Designing a nanobody against a DUF2087 domain-containing protein

The starting design is a nanobody (VHH) modelled against a DUF2087 domain-containing protein from Alphaproteobacteria, which it meets with its three CDR loops and part of its framework.

Target sequence: MREKLKQWVLQAVDHRGGKASIVDVARHIWAEHEAELKSAGDLFYTWQYDMRWAAQKLRDDGILAIDRNRHWVRAR

Starting nanobody: QVQLVESGGGLVQPGGRLRLSCAASGFTSPIIEMQWYRQSPGTERELVAAIDIGGGTTDYGDSVKGRFTISRDNAKTTVYLEMNSLKPEDTATYYCSAIEFFTEYWGRGTQVTVSS

Structure prediction before any mutation:
């Protein structure tokens, strides 16, 4: 599931032109994947923490960056 | 009713220290994350620090890394900002924010002034 959240974060950022606030990313993921999140047991309660973990991994790998307003930005 | 109350701001000399606190109350659901931002007149607001309340992941603005530390008190939904080696450039209004689900709440801010 964490690999899916990495993909979902990137899709959300890309949908918003390569830069998005964390709350906007969360809203986008919920709008696109609500049914899967609701049916995934404990993920329903933890997915926003897991989303942030996923974004941190993308940042560690140089795929995502964070700007001074704490928006997630495509780095590549 | 939701409240974020900042405290601990003030006047301090360069090289000094301050500790800011932000107490959250009135939330009916778990807070996901709390943050500190700052803004000086004529500038854009910038990230200072953030902490994921559930997972403990932290993030810092480039200009404060190594000097500032964010920490939390989970039981009381309070976060702290320990500010060390303060510089005149750190002079700003410091704002606390919290995210509950998809809503971001903001405090009124506390002034930090670093001057000789």
């Amino acid at each position: 599931m964490r690999e899916k959240l990495k993909q979902w974060v990137l899709q959300a950022v890309d949908h918003r032109g390569g830069k998005a606030s964390i709350v906007d990313v969360a809203r986008h993921i919920w709008a696109e994947h609500e049914a899967e999140l609701k049916s995934a047991g404990d993920l329903f309660y933890t997915w926003q923490y897991d989303m942030r973990w996923a974004a941190q991994k993308l940042r560690d790998d140089g795929i995502l960056a964070i700007d001074r307003n704490r928006h997630w930005v495509r780095a590549r | 009713q939701v409240q974020l109350v900042e405290s601990g701001g003030g006047l301090v000399q360069p090289g000094g220290r301050l500790r800011l606190s932000c107490a959250a109350s009135g939330f009916t659901s778990p807070i996901i994350e709390m943050q500190w931002y700052r803004q000086s007149p004529g500038t854009e607001r910038e990230l200072v620090a953030a902490i994921d309340i559930g997972g403990g992941t932290t993030d810092y603005g480039d200009s404060v890394k190594g000097r500032f530390t964010i920490s939390r008190d989970n039981a009381k939904t309070t976060v702290y900002l320990e500010m060390n080696s303060l510089k005149p450039e750190d002079t700003a209004t410091y704002y606390c924010s919290a995210i509950e689900f998809f809503t971001e709440y903001w405090g009124r801010g506390t002034q930090v002034t670093v001057s000789s």

Residues are numbered sequentially along each chain, not by an antibody scheme. In CDR3, F102 lies against the target's helical residues A26, R27, W30 and W47, while I99 touches target V23. I32 in CDR1 and D52 in CDR2 rest on target Y49. Binder E33 forms salt bridges with target R52 and R70, and binder D59 with target R59 and R70. The framework runs along target R68, N69 and R70.

All structures and effects on binding here are a prediction model's presumably sensible estimates, not measurements. Each trial starts from the best design so far, called the reference, and is compared with it.

1. Q: What does D59Y/I99D do? A: It scores below the starting design, which remains the reference. D59 in CDR2 pairs with target R59 and R70, and I99 in CDR3 covers target V23, but the variant cannot be placed reliably. Removing an acid beside arginines and adding one beside a valine could both be costly, and this trial cannot separate them.

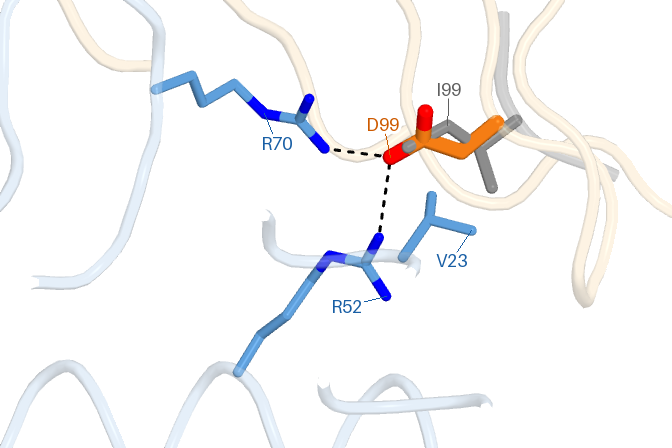
I99D with target V23, R52 and R70; close-ups show the old side chain in gray, the new in orange and target residues in blue. Dashes in these pictures mark polar contacts in a single prediction; a bond that most other predictions lack is treated as absent in the text.

2. Q: How does A50Y fare? A: It comes out behind in the prediction and is dropped. A50 in CDR2 sits against target R70, and with tyrosine there the model finds no dependable arrangement. The ring is probably too large for the space the methyl group occupies.

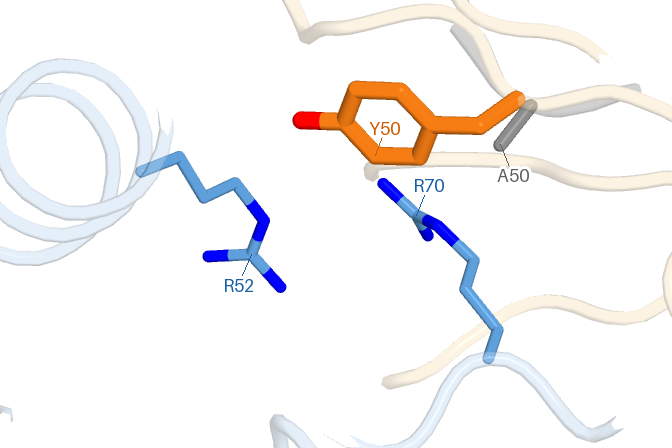
A50Y laid onto the reference pose, with target R52 and R70.

3. Q: What happens with F102N? A: The change is expected to hurt, so the reference stays. F102 in CDR3 nestles against target A26, R27, W30 and W47, with a backbone hydrogen bond to R27. The asparagine variant's placement is uncertain. A small polar amide is likely a poor partner for this tryptophan-rich surface.

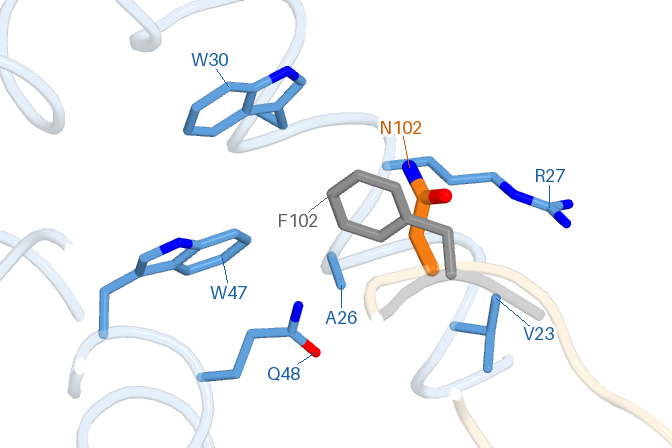
F102N with target V23, A26, R27, W30, W47 and Q48.

4. Q: What happens with F102L? A: It scores above the reference and takes its place. Leucine touches the same target residues as phenylalanine and keeps the backbone bond to R27. Next door, binder F101 gains contact with target W30 and a backbone hydrogen bond to target Q48. A smaller side chain that is still nonpolar may let the loop settle more closely.

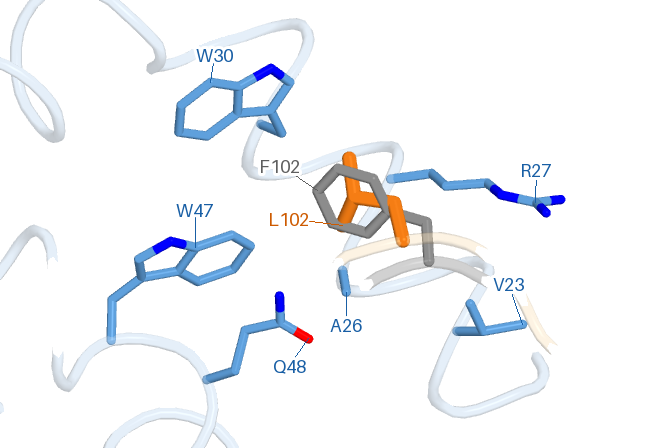
F102L with target V23, A26, R27, W30, W47 and Q48.

5. Q: How does Q35L/E104P compare? A: The pair comes out behind and is not kept. In CDR1, leucine still touches target R70 but cannot make Q35's hydrogen bond to it. In CDR3, E104 grazes target V23 and R27, whereas proline grazes only R27. Binder E46 also loses contact with target R68. The missing bond, the lost charge or proline's rigidity could each contribute.

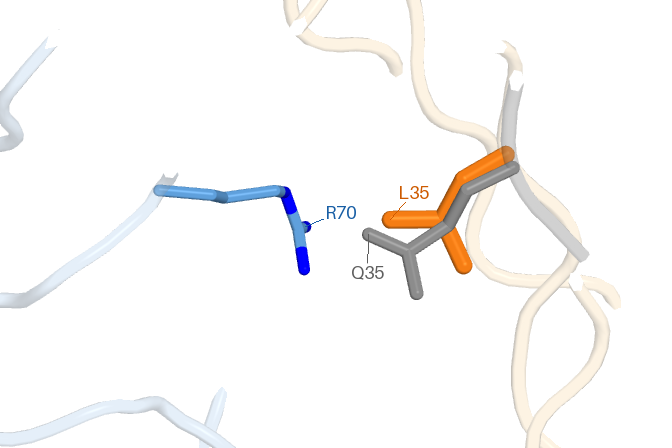
Q35L with target R70.

6. Q: What is the effect of D59N/L102F? A: It scores far below the reference, which stands. Asparagine lacks the charge behind D59's salt bridge to target R70, phenylalanine returns to the position facing target W30 and W47, and no reliable complex emerges. Trial 4 already favors leucine over phenylalanine, and neutralizing D59 plausibly adds to the loss.

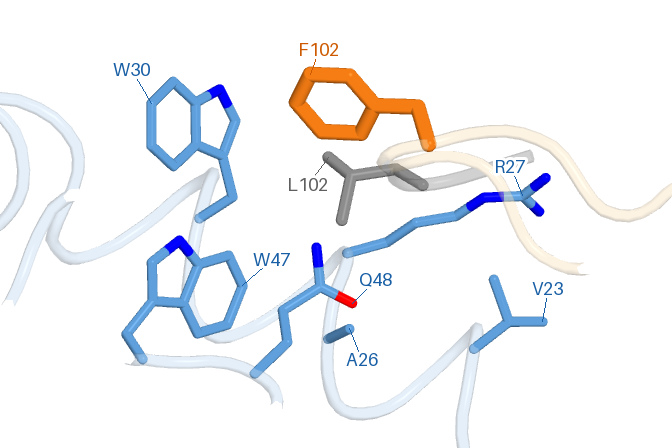
L102F laid onto the reference pose, with target V23, A26, R27, W30, W47 and Q48.

7. Q: What does D52F/F101I do? A: It is expected to hurt greatly and is discarded. In the reference, D52 in CDR2 rests on target Y49, while F101 in CDR3 touches target W30 and bonds through its backbone to Q48. The variant has no trustworthy placement. A bulky ring at 52 or branching close to the backbone at 101 might disturb the fit, but neither is tested alone.

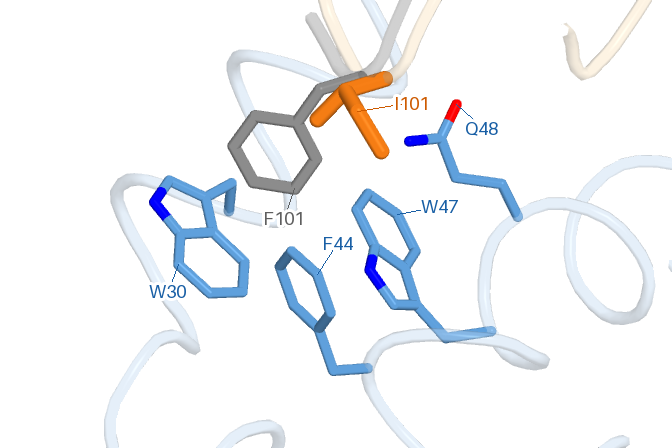
F101I with target W30, F44, W47 and Q48.

8. Q: How does E104R fare? A: The prediction puts it far behind, so glutamate stays. E104 in CDR3 only brushes target V23 and R27, yet with arginine the model cannot settle on a complex. Such light contacts hardly explain the result. One possibility is that the reversed charge is repelled by R27 and the rest of this arginine-rich site.

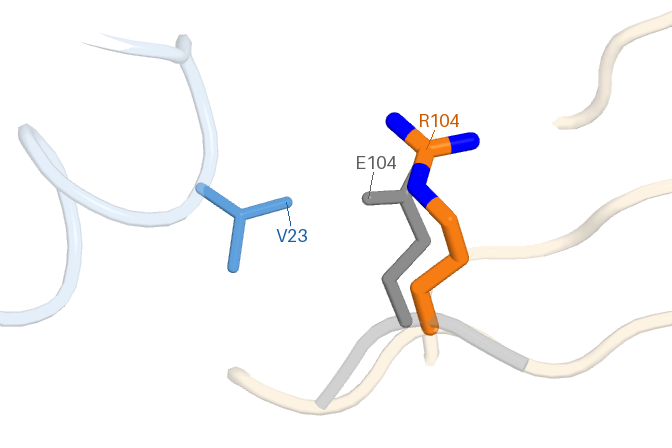
E104R with target V23.

9. Q: How does D52Q/G54T compare? A: It comes out ahead, and both CDR2 changes enter the reference. Glutamine keeps the aspartate's contact with target Y49 and also reaches target R52. Where G54 only skims Y49, threonine lies against it and forms a hydrogen bond. Fuller contact around this tyrosine may explain the gain, though neither change can be credited alone.

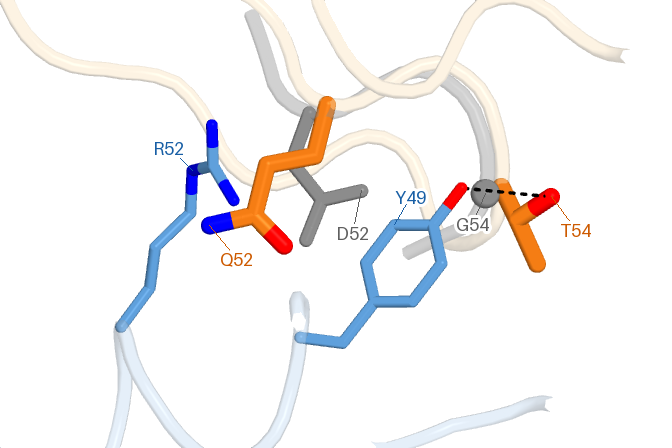
D52Q/G54T with target Y49 and R52.

10. Q: What is the effect of I31H? A: It scores far below the reference and is left out. I31 in CDR1 makes only glancing contact with target Y49, and the histidine variant cannot be positioned with confidence. The contacts do not account for so large a loss; perhaps isoleucine supports the loop's own shape.

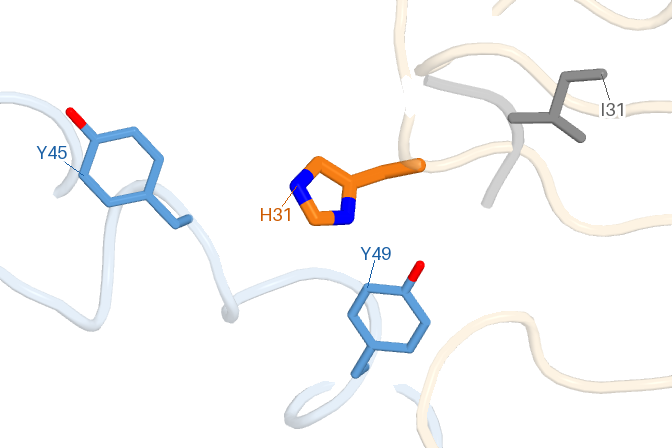
I31H laid onto the reference pose, with target Y45 and Y49.

11. Q: What happens with D59S? A: This change is expected to hurt badly, and D59 is retained. The aspartate forms a salt bridge with target R70, whereas the serine variant has no dependable placement. Here position 59 changes alone, which suggests that its negative charge matters. The losses in the paired trials with tyrosine and asparagine fit that reading.

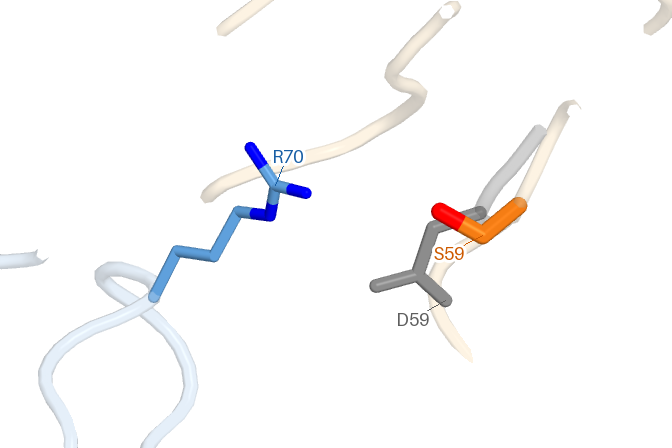
D59S laid onto the reference pose, with target R70.

12. Q: What does T54I do? A: It is expected to help, and it becomes the reference. Isoleucine in CDR2 stays against target Y49 but gives up threonine's hydrogen bond. Nonpolar contact with the ring seems to be worth more here, perhaps because water can satisfy an exposed hydroxyl just as well.

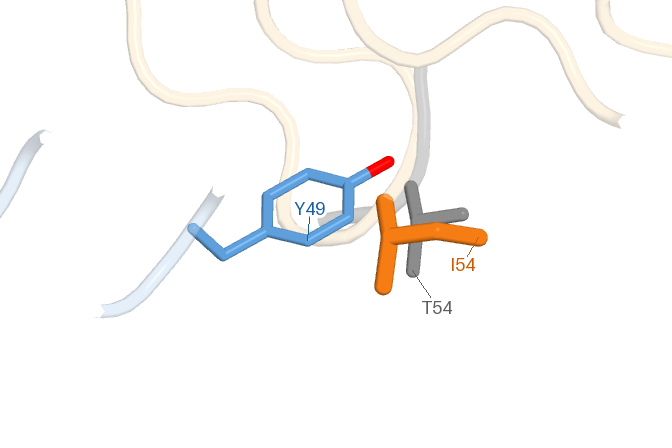
T54I with target Y49.

13. Q: How does I32F/Q35L fare? A: These CDR1 changes come out far behind, leaving the reference as it is. Phenylalanine still touches target Q48 and Y49 but loses I32's backbone hydrogen bond to Y49. L35 again replaces a hydrogen bond to target R70 with simple contact, and binder D59 loses its salt bridge to R70. Stripping polar partners from that arginine is a likely cost, although the larger ring may share the blame.

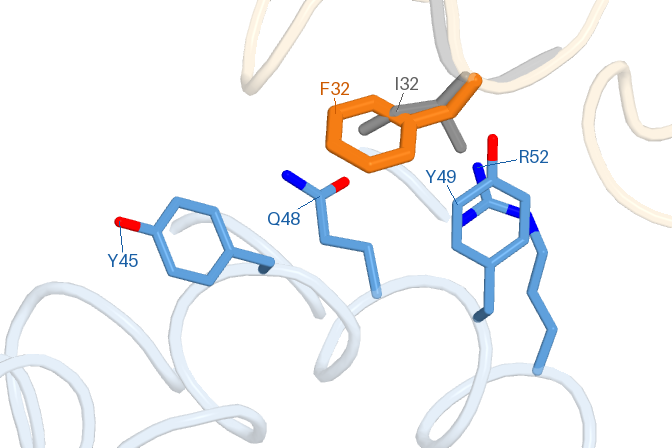
I32F with target Y45, Q48, Y49 and R52.

14. Q: What is the effect of E104D? A: It scores about level with the reference, which keeps E104. By now this CDR3 glutamate rests on target V23, and aspartate does the same. Read alongside the arginine trial, this suggests that charge matters more here than exact length.

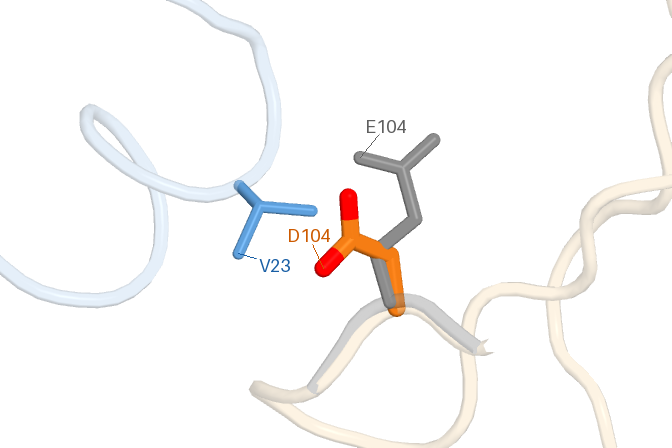
E104D with target V23.

15. Q: How does G55I/F101G compare? A: It scores above the reference and is carried forward. G55 in CDR2 has no steady contact, whereas I55 lies on target Y49, which binder Q52 and I54 no longer touch. In CDR3, glycine gives up F101's contact with target W30 but keeps the backbone bond to Q48, and binder E104 leaves target V23. Isoleucine may cover Y49 better from this position, or glycine may relax CDR3; the trial cannot say which.

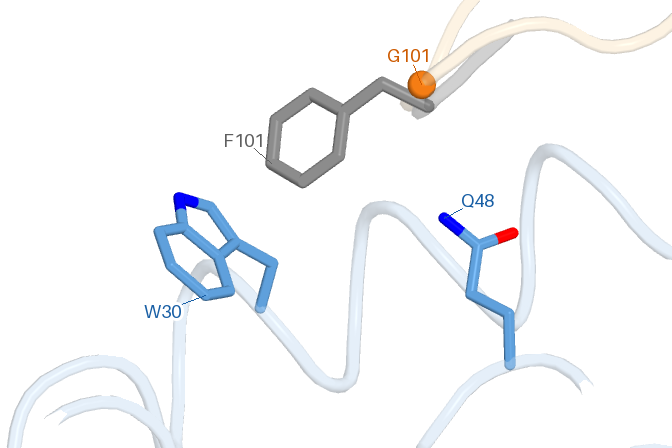
F101G with target W30 and Q48.

16. Q: What happens with L102W? A: It comes out behind in the prediction, so leucine stays. Tryptophan keeps the contacts with target A26, R27, W30 and W47 and the backbone bond to R27. However, binder G101 loses its backbone bond to target Q48, and framework Y37 loses contact with target R70. As with phenylalanine, a large ring may hold the loop slightly out of place.

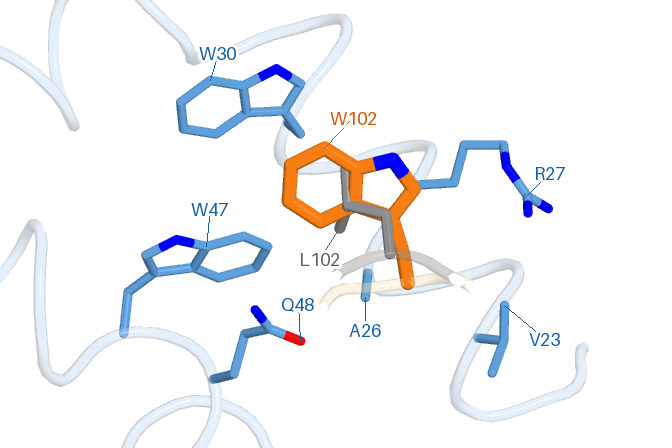
L102W with target V23, A26, R27, W30, W47 and Q48.

The best design overall is the one from trial 15, carrying D52Q/G54I/G55I/F101G/F102L. It scores far above the start, and its interface is predicted with confidence.

Final nanobody: QVQLVESGGGLVQPGGRLRLSCAASGFTSPIIEMQWYRQSPGTERELVAAIQIIIGTTDYGDSVKGRFTISRDNAKTTVYLEMNSLKPEDTATYYCSAIEGLTEYWGRGTQVTVSS

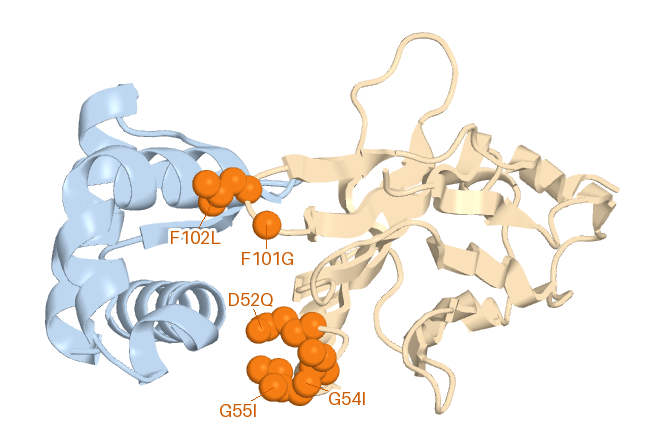
The whole final complex, with the target in pale blue, the binder in pale orange and the side chains that differ from the start as orange spheres.

What does this target want from a binder? Around its arginines, the predictions favor acidic and polar partners: binder E33 for target R52 and R70, and binder D59 and Q35 for R70. D59 has the clearest support, since Q35 is changed only in pairs and E33 is never varied. Framework Y37, R45, E46 and L47, also untested, line target R68 to R70.

At target A26, R27, W30 and W47, the predictions favor a medium-sized nonpolar side chain at binder 102, with leucine ahead of both aromatic rings tried and of asparagine. Binder 101 appears to need its backbone bond to target Q48 more than a side chain. Around target Y49, the favored design has aliphatic residues, with binder I32 and I55 in contact and I31 and I54 nearby, while binder Q52 reaches target R52.

The predictions argue against removing the acid at binder 59, placing a large ring at 50, putting histidine at 31 or making 104 positive, where either acid serves about equally well.